# Fitting a nanobody to an acidic, partly hydrophobic face of PqqD

A surface that mixes carboxylates with exposed hydrocarbon poses a double problem: a partner must cover the oily groups without stranding the charged ones away from water or hydrogen bonds. The largely helical site in this study, on the pyrroloquinoline quinone biosynthesis peptide chaperone PqqD from Hyphomicrobiales, was such a surface.

Target sequence: MTGIADDVVPKFPHGVRFREDKARGTFILVAPERIFQADEVSVEILKRIDGKTRFDDLLAALAFVFTADLSVIRPDVESFLLDLQGKQMVEL

Starting nanobody: QLQLVESGGGLVQAGGSMRLSCAASRNIFLYTVGWHRQAPGKQRELVAKILLEDTDYADSVKGRFTISRDNTKNTVYLQMNSLKVEDTAVYYCAARLSALGRAYWGQGTQVTVSS

Computed backbone of the complex, before any changes:
Amino acid sequence: MTGIADDVVPKFPHGVRFREDKARGTFILVAPERIFQADEVSVEILKRIDGKTRFDDLLAALAFVFTADLSVIRPDVESFLLDLQGKQMVEL
Amino acid sequence: QLQLVESGGGLVQAGGSMRLSCAASRNIFLYTVGWHRQAPGKQRELVAKILLEDTDYADSVKGRFTISRDNTKNTVYLQMNSLKVEDTAVYYCAARLSALGRAYWGQGTQVTVSS
Repeated sequence: MTGIADDVVPKFPHGVRFREDKARGTFILVAPERIFQADEVSVEILKRIDGKTRFDDLLAALAFVFTADLSVIRPDVESFLLDLQGKQMVEL
Repeated sequence: QLQLVESGGGLVQAGGSMRLSCAASRNIFLYTVGWHRQAPGKQRELVAKILLEDTDYADSVKGRFTISRDNTKNTVYLQMNSLKVEDTAVYYCAARLSALGRAYWGQGTQVTVSS
């Protein structure tokens, strides 16, 4: 696995969605049989999964938000998305 | 693969101080890093965690322990002050990328607080 190509457009599969839990003031990732609380880093990544944004553009936005070089964050963001893909919670 | 190595443990008198280090084999900038401890006969418990600039502590250590990170050294520290005998435990460093990712654990370092 060499990573995620720049022109890939991540999207949530059917039955998976990212939303605010207004009762708790937090964000969650909802899947058919489970709900996951999103930490600060997860929120920034997940909110940019809209089925319209290329991976390279998503990385650029995250580099700005985290005030970090693309090369620093790319491996981590790739690992995050590939883990989700393995759990069938994102399509790449 | 991410490897974590703890160091800095040992024997210390009650009231004393000690600093633990958790060295990562690569950049863990976006990882949540936590210190956990396990005393004999007890369950492993979270002591402190850090994500970016945000820190969180178990009630039993608030005001005495400080977690910090140095991203240029890929290292997370636990500064332990005003140590008590009940702080005696094996301390483990753990890192994970989000609540959905796998956790990586170090081997642990023994902290023994004598009266």

All structures and binding outcomes were computed, and none was measured. Numbering is sequential along each chain and follows no antibody scheme. A script chose the mutations, all in the binder's three recognition loops (CDR1 to CDR3), and each design was built from and compared with the running best.

## Leu30Gly and Leu52Ile

When Leu30Gly and Leu52Ile were made, the nanobody was predicted to bind far worse. In CDR1, Leu30 had rested against the target's Val41, Phe66, Ile73 and Asp76, while Leu52 in CDR2 met its Glu40, Val41 and Phe66. The variant could not be placed reliably. Stripping hydrocarbon from this patch was a plausible cause, and the starting design was kept.

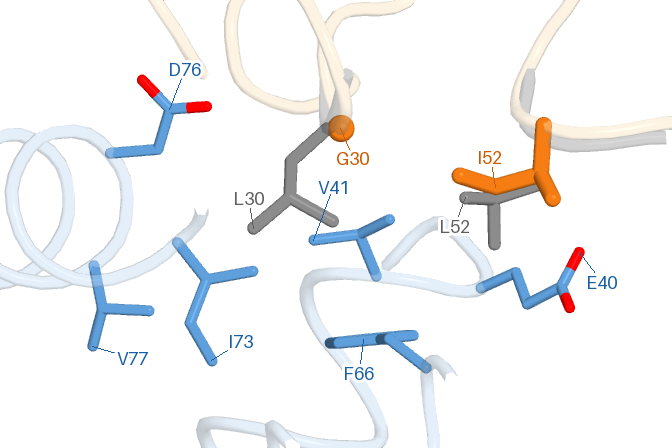
Leu30Gly and Leu52Ile overlaid on the earlier pose near target Val41 and Phe66, with old side chains gray, new ones orange and target residues blue. In every panel, a dashed line is a polar contact in that particular model; some don't hold up in repeat predictions, and the text doesn't count them.

## Ser98Gly and Leu100Ser

Ser98Gly and Leu100Ser in CDR3 were expected to raise affinity. Ser98 had leaned on target Phe80, whereas glycine only grazed the target's Asp39, Ser42 and Phe80. Ser100 gave up leucine's contact with target Leu84 but kept those with Phe36 and Lys87 and added a hydrogen bond to Asp83. A slimmer loop offering a hydroxyl to a carboxylate may have fitted better. Both mutations were carried forward.

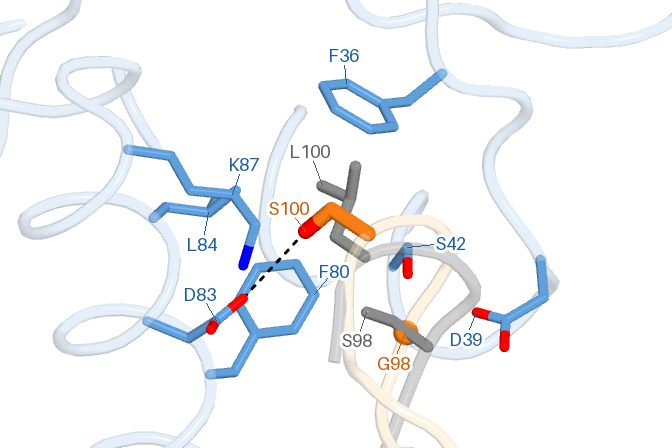
Leu100Ser and Ser98Gly beside target Phe36, Phe80, Asp83 and Lys87.

## Leu97Tyr and Gly98Tyr

With Leu97Tyr and Gly98Tyr, predicted binding came out far weaker than for the running best. Leu97 had lain along the target's Asp76, Ser79 and Phe80. No dependable complex emerged, perhaps because adjacent aromatic rings overcrowded CDR3, and the pair was dropped.

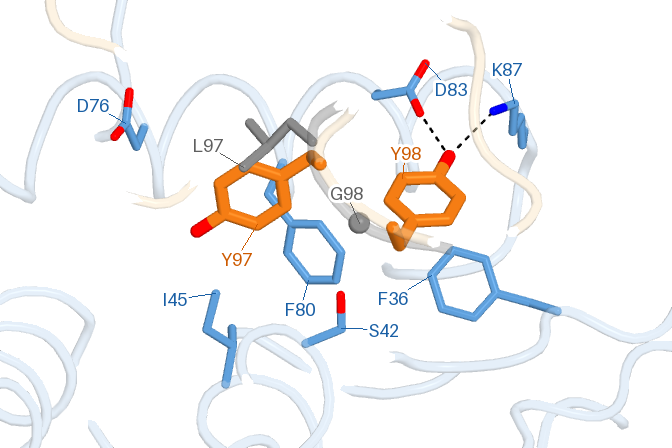
Leu97Tyr and Gly98Tyr with target Ser42, Asp76 and Phe80.

## Phe29Leu and Ala99Asn

What Phe29Leu and Ala99Asn did was boost predicted binding. Phe29 had covered the target's Ala68, Val72 and Ile73, an area that leucine merely brushed, but binder Tyr31 gained a hydrogen bond to target Asp76. Ala99 had contacted target Phe36, Gln37 and Ser42; asparagine settled against Gln37 and bonded to its backbone. The new polar contacts may have outweighed those lost. Both mutations were retained.

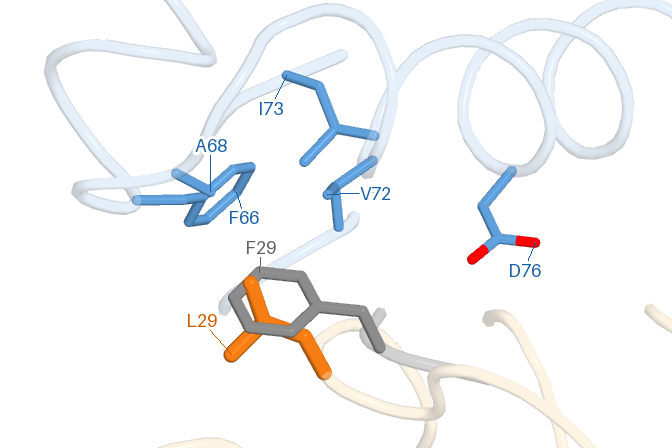
Phe29Leu near target Phe66, Ala68, Val72 and Ile73.

## Leu97Val and Gly98Arg

As modelled, Leu97Val with Gly98Arg was a large loss for binding. Leu97 had contacted target Asp76 and Phe80, with Gly98 close to the surface beside it. The variant had no trustworthy placement and was discarded. Arginine complements an acidic site in charge, but it may have lacked room here.

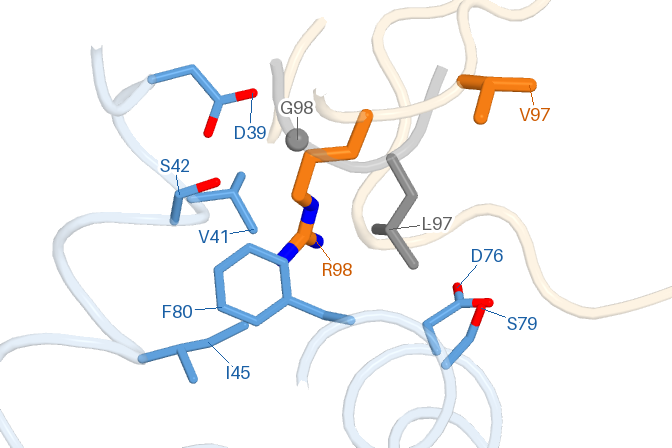
Gly98Arg and Leu97Val among target Asp39, Ser42, Asp76 and Phe80.

## Leu30Tyr and Asp54Asn

Once Leu30Tyr and Asp54Asn were made, the nanobody was predicted to bind better. Tyr30 kept leucine's contacts with target Val41 and Phe66, though not Ile73. In CDR2, Asp54 had held a negative charge near target Glu40, and the neutral amide probably eased that repulsion. The pose also shifted, bringing binder Leu97 onto target Val41 and binder Asn99 onto target Phe36, so neither mutation could take sole credit. This design became the running best.

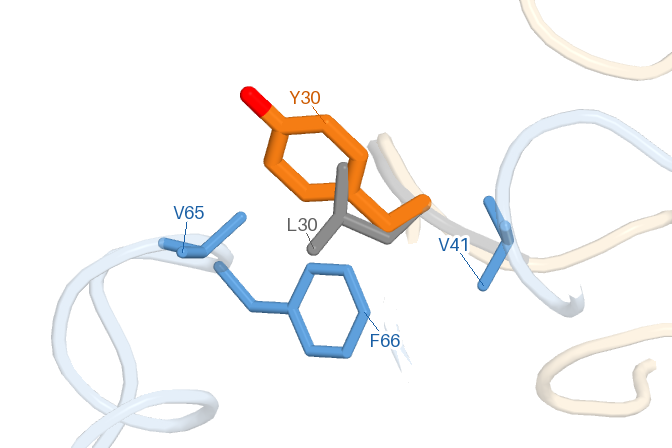
Leu30Tyr beside target Val41, Val65 and Phe66, with the old binder overlaid on the new pose.

## Thr32Lys and Asn54Tyr

Thr32Lys and Asn54Tyr were expected to lower affinity sharply. Thr32 in CDR1 had only skimmed target Asp39, as Asn54 had target Glu40. These light contacts did not explain the loss, and the variant gave no reliable structure to inspect. Neither mutation was kept.

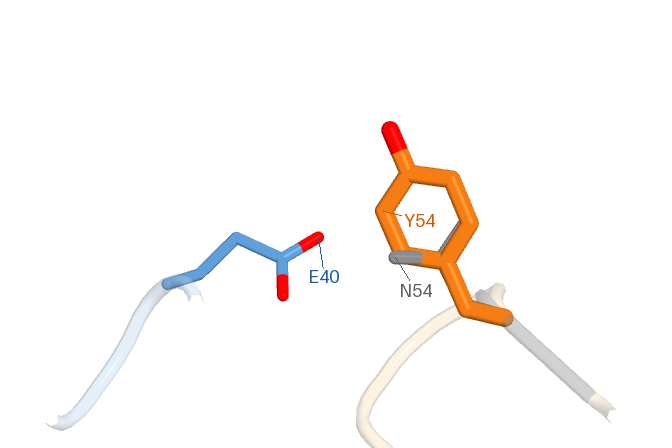
Asn54Tyr overlaid on the earlier pose beside target Glu40.

## Tyr30Leu and Asn99Gly

With Tyr30Leu and Asn99Gly, computed binding came out weaker than for the running best, which stood. In a shifted pose, Leu30 regained contact with target Ile73. Asn99, however, had by now formed hydrogen bonds with the target's Gln37, Asp39 and Ser42, and glycine kept only glancing contact there. Losing that network was a likely contributor.

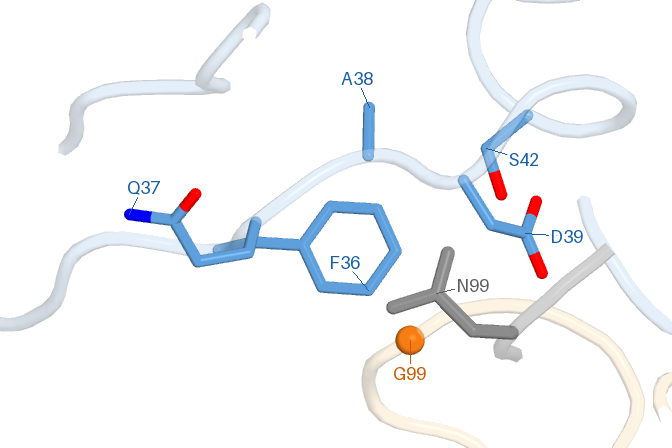
Asn99Gly next to target Phe36, Gln37, Asp39 and Ser42.

## Gly98Glu and Tyr104Arg

The effect of Gly98Glu and Tyr104Arg was to reduce predicted binding greatly. Tyr104 in CDR3 had lain against target Asp76 and hydrogen-bonded to it. No credible pose was found, and the pair was rejected. Removing the tyrosine, or forcing a carboxylate near target Asp39, could have been responsible.

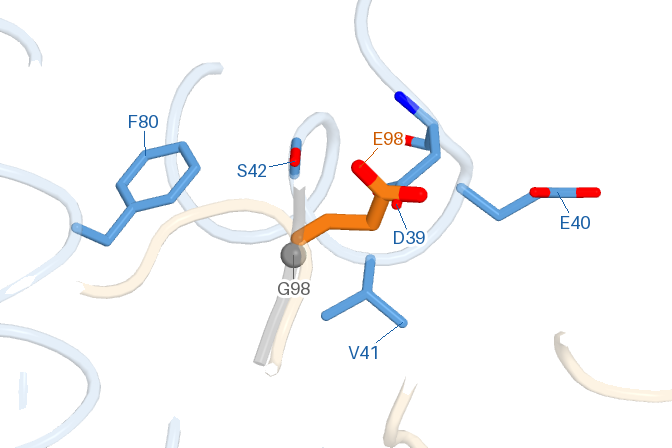
Gly98Glu overlaid on the earlier pose near target Asp39, Ser42 and Phe80.

## Leu52Lys and Gly101Arg

Judged by the prediction, Leu52Lys with Gly101Arg was a heavy loss, and it was set aside. Lys52 turned leucine's contact with target Glu40 into a salt bridge. In CDR3, Arg101 touched target Asp83 but lacked glycine's backbone hydrogen bond to it, and binder Asn99 lost bonds to target Gln37 and Asp39. The new charge pair apparently could not offset a disturbed loop.

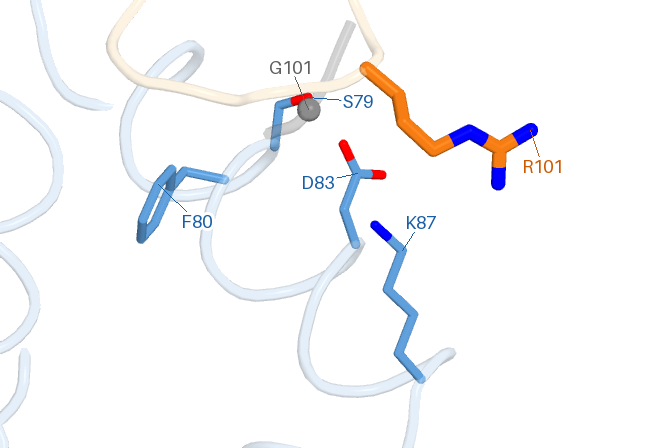
Gly101Arg beside target Ser79, Phe80, Asp83 and Lys87.

## Tyr31Leu and Ser100Phe

When Tyr31Leu and Ser100Phe were introduced, the nanobody was predicted to bind far worse. Leu31 lost tyrosine's hydrogen bond to target Asp76 and scarcely reached it. Phe100 exchanged serine's bond to target Asp83 for wider hydrophobic contact, extending to the target's own Leu29 and Leu46. The extra packing seemingly did not repay the lost polar contacts, and neither change was adopted.

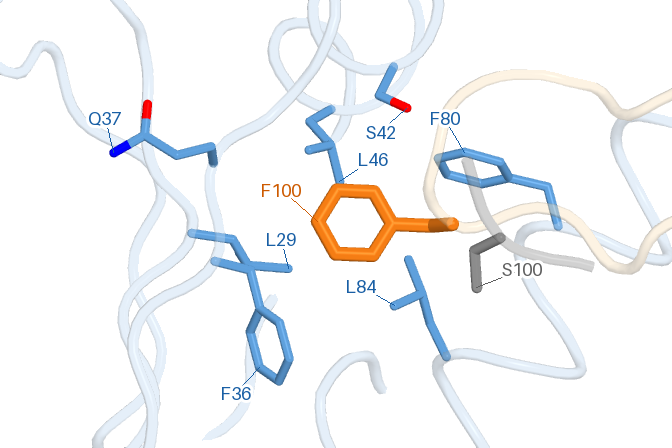
Ser100Phe among target Leu29, Phe36, Leu46, Phe80 and Leu84.

## Asn99Gly and Ser100Phe

Asn99Gly and Ser100Phe were expected to leave affinity about intact, so the running best was unchanged. Gly99 retained only a backbone hydrogen bond to target Ser42, while Phe100 nestled among the target's Leu29, Phe36, Phe80 and Leu84. The ring may have compensated for the missing amide. Its acceptance here also suggested that Tyr31Leu had been the costlier change in the preceding design.

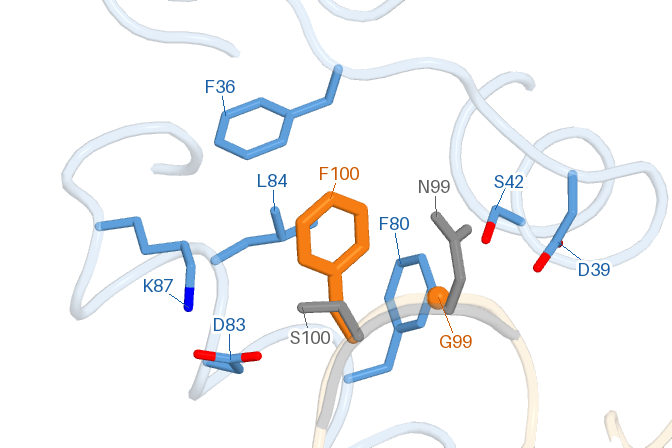
Ser100Phe and Asn99Gly with target Phe36, Ser42, Phe80 and Leu84.

## Tyr31Arg and Ser100Ile

With Tyr31Arg and Ser100Ile, modelled binding came out far weaker than for the running best. Arg31 formed a salt bridge with target Asp76 in place of tyrosine's packing and hydrogen bond. Ile100 stayed against target Phe80 and Leu84 but lost Phe36 and the bond to Asp83. Charge may have been a poor substitute for the phenol, although isoleucine could also have contributed. The pair was dropped.

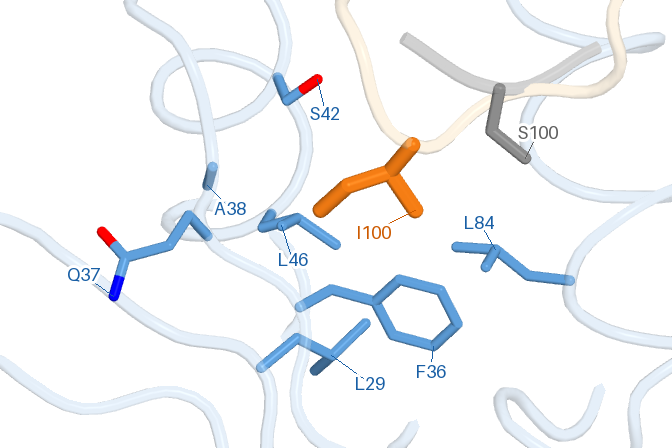
Ser100Ile near target Phe36, Ser42 and Leu84.

## Asn99Gly and Gly101Asp

What Asn99Gly and Gly101Asp did was cut predicted binding severely. No convincing complex was obtained, and the design was discarded. Besides removing the Asn99 amide, it put an acid where the binder's backbone had bonded to target Asp83, which probably invited repulsion.

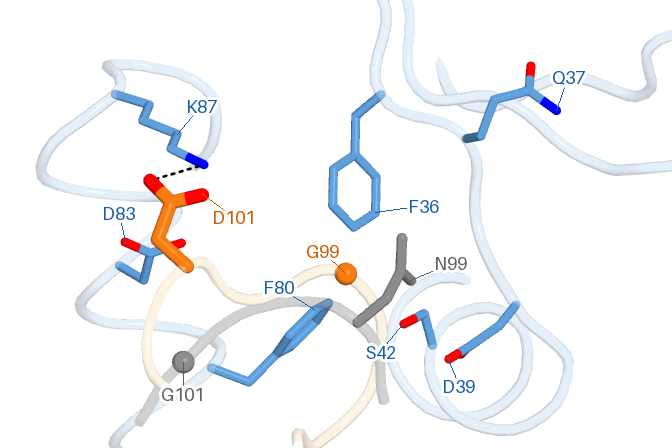
Asn99Gly and Gly101Asp with target Gln37, Asp39, Ser42 and Asp83.

## Leu52Phe and Asn54Ser

In the model, Leu52Phe with Asn54Ser was essentially a non-event for binding and was not carried forward. Phe52 kept the contact with target Glu40 and added Val41, while Ser54 lost asparagine's faint touch on Glu40. This edge of CDR2 appeared to tolerate some neutral replacements.

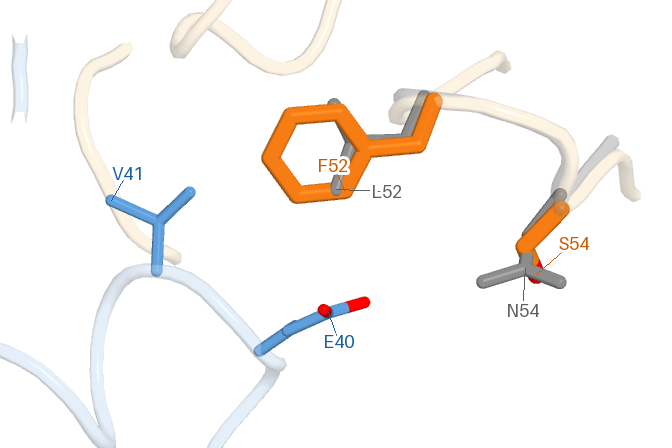
Leu52Phe and Asn54Ser beside target Glu40 and Val41.

## Leu97His and Gly98Asn

After Leu97His and Gly98Asn, the nanobody was predicted to bind far worse. Leu97 had spanned target Val41 and Asp76, and the variant could not be positioned with confidence. A polar ring in leucine's place, added bulk at binder position 98, or both may have unseated CDR3. The running best stood.

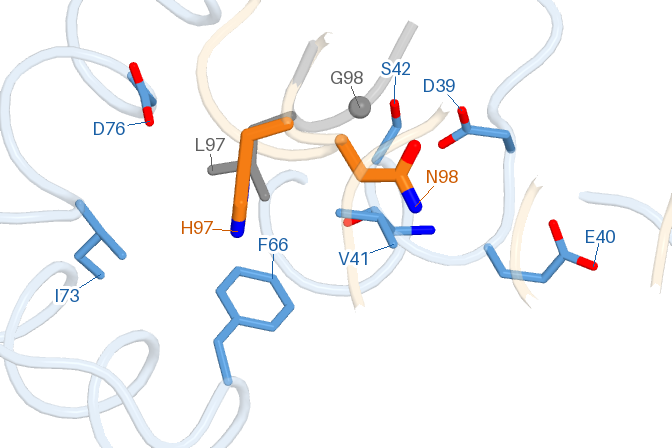
Gly98Asn and Leu97His overlaid on the earlier pose near target Val41, Ser42 and Asp76.

## Tyr30Phe and Gly98Tyr

Tyr30Phe and Gly98Tyr were expected to lower affinity greatly and were not kept. Phe30 preserved contact with target Val41 and Phe66 and added Ile73. Unlike glycine, Tyr98 pressed against target Phe36 and Phe80 and hydrogen-bonded to Asp83. Yet the pose shifted, and binder Tyr31 lost its hold on target Asp76. Accommodating the new ring seemed to have cost contacts elsewhere.

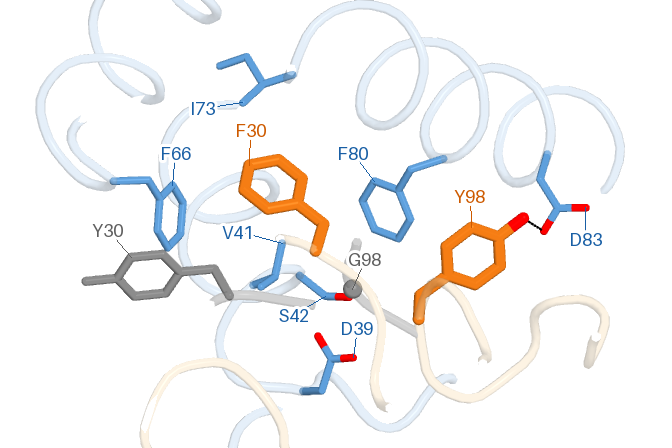
Gly98Tyr and Tyr30Phe with target Val41, Phe66, Phe80 and Asp83.

## The resulting design and its recognition chemistry

The overall best design combined Phe29Leu, Leu30Tyr, Asp54Asn, Ser98Gly, Ala99Asn and Leu100Ser, and was predicted to bind far better than the starting nanobody.

Final sequence: QLQLVESGGGLVQAGGSMRLSCAASRNILYYTVGWHRQAPGKQRELVAKILLENTDYADSVKGRFTISRDNTKNTVYLQMNSLKVEDTAVYYCAARLGNSGRAYWGQGTQVTVSS

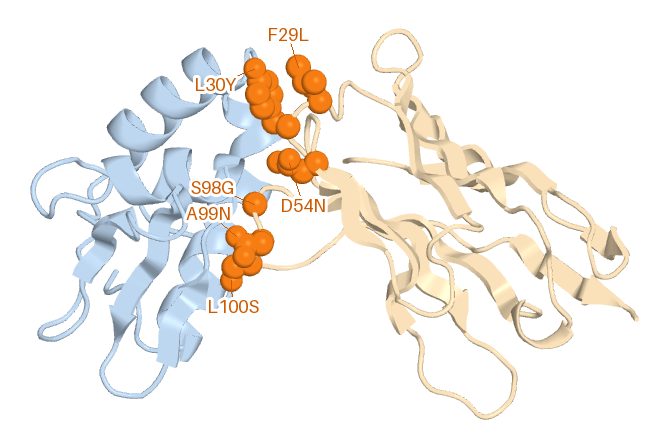
The whole final complex, with the target pale blue, the binder pale orange and side chains that differ from the start as orange spheres.

Because mutations came in pairs, preferences at single positions remained inferences. The predictions favored surrounding target Asp76 with a salt bridge from binder Arg26 and hydrogen bonds from binder Tyr31 and Tyr104. They also favored hydrophobic cover for the target's Val41 and Phe66 patch, supplied by binder Tyr30, Leu51 and Leu97.

In CDR3, they favored a compact loop rich in hydrogen bonds: glycine at 98, an amide at 99 facing target Gln37, Asp39 and Ser42, and a hydroxyl at 100 followed by glycine at 101, both facing target Asp83. Phenylalanine at 100 with glycine at 99 was a roughly equal alternative.

The changes to avoid, on these predictions, were anything larger than serine at binder position 98, replacement of Tyr31 or Leu97, a charged residue at 101, and probably an acid at 54. Every design that added lysine or arginine fared far worse, even when a salt bridge formed. Despite the site's acidity, the predictions favored close fit and neutral hydrogen-bond donors over added positive charge.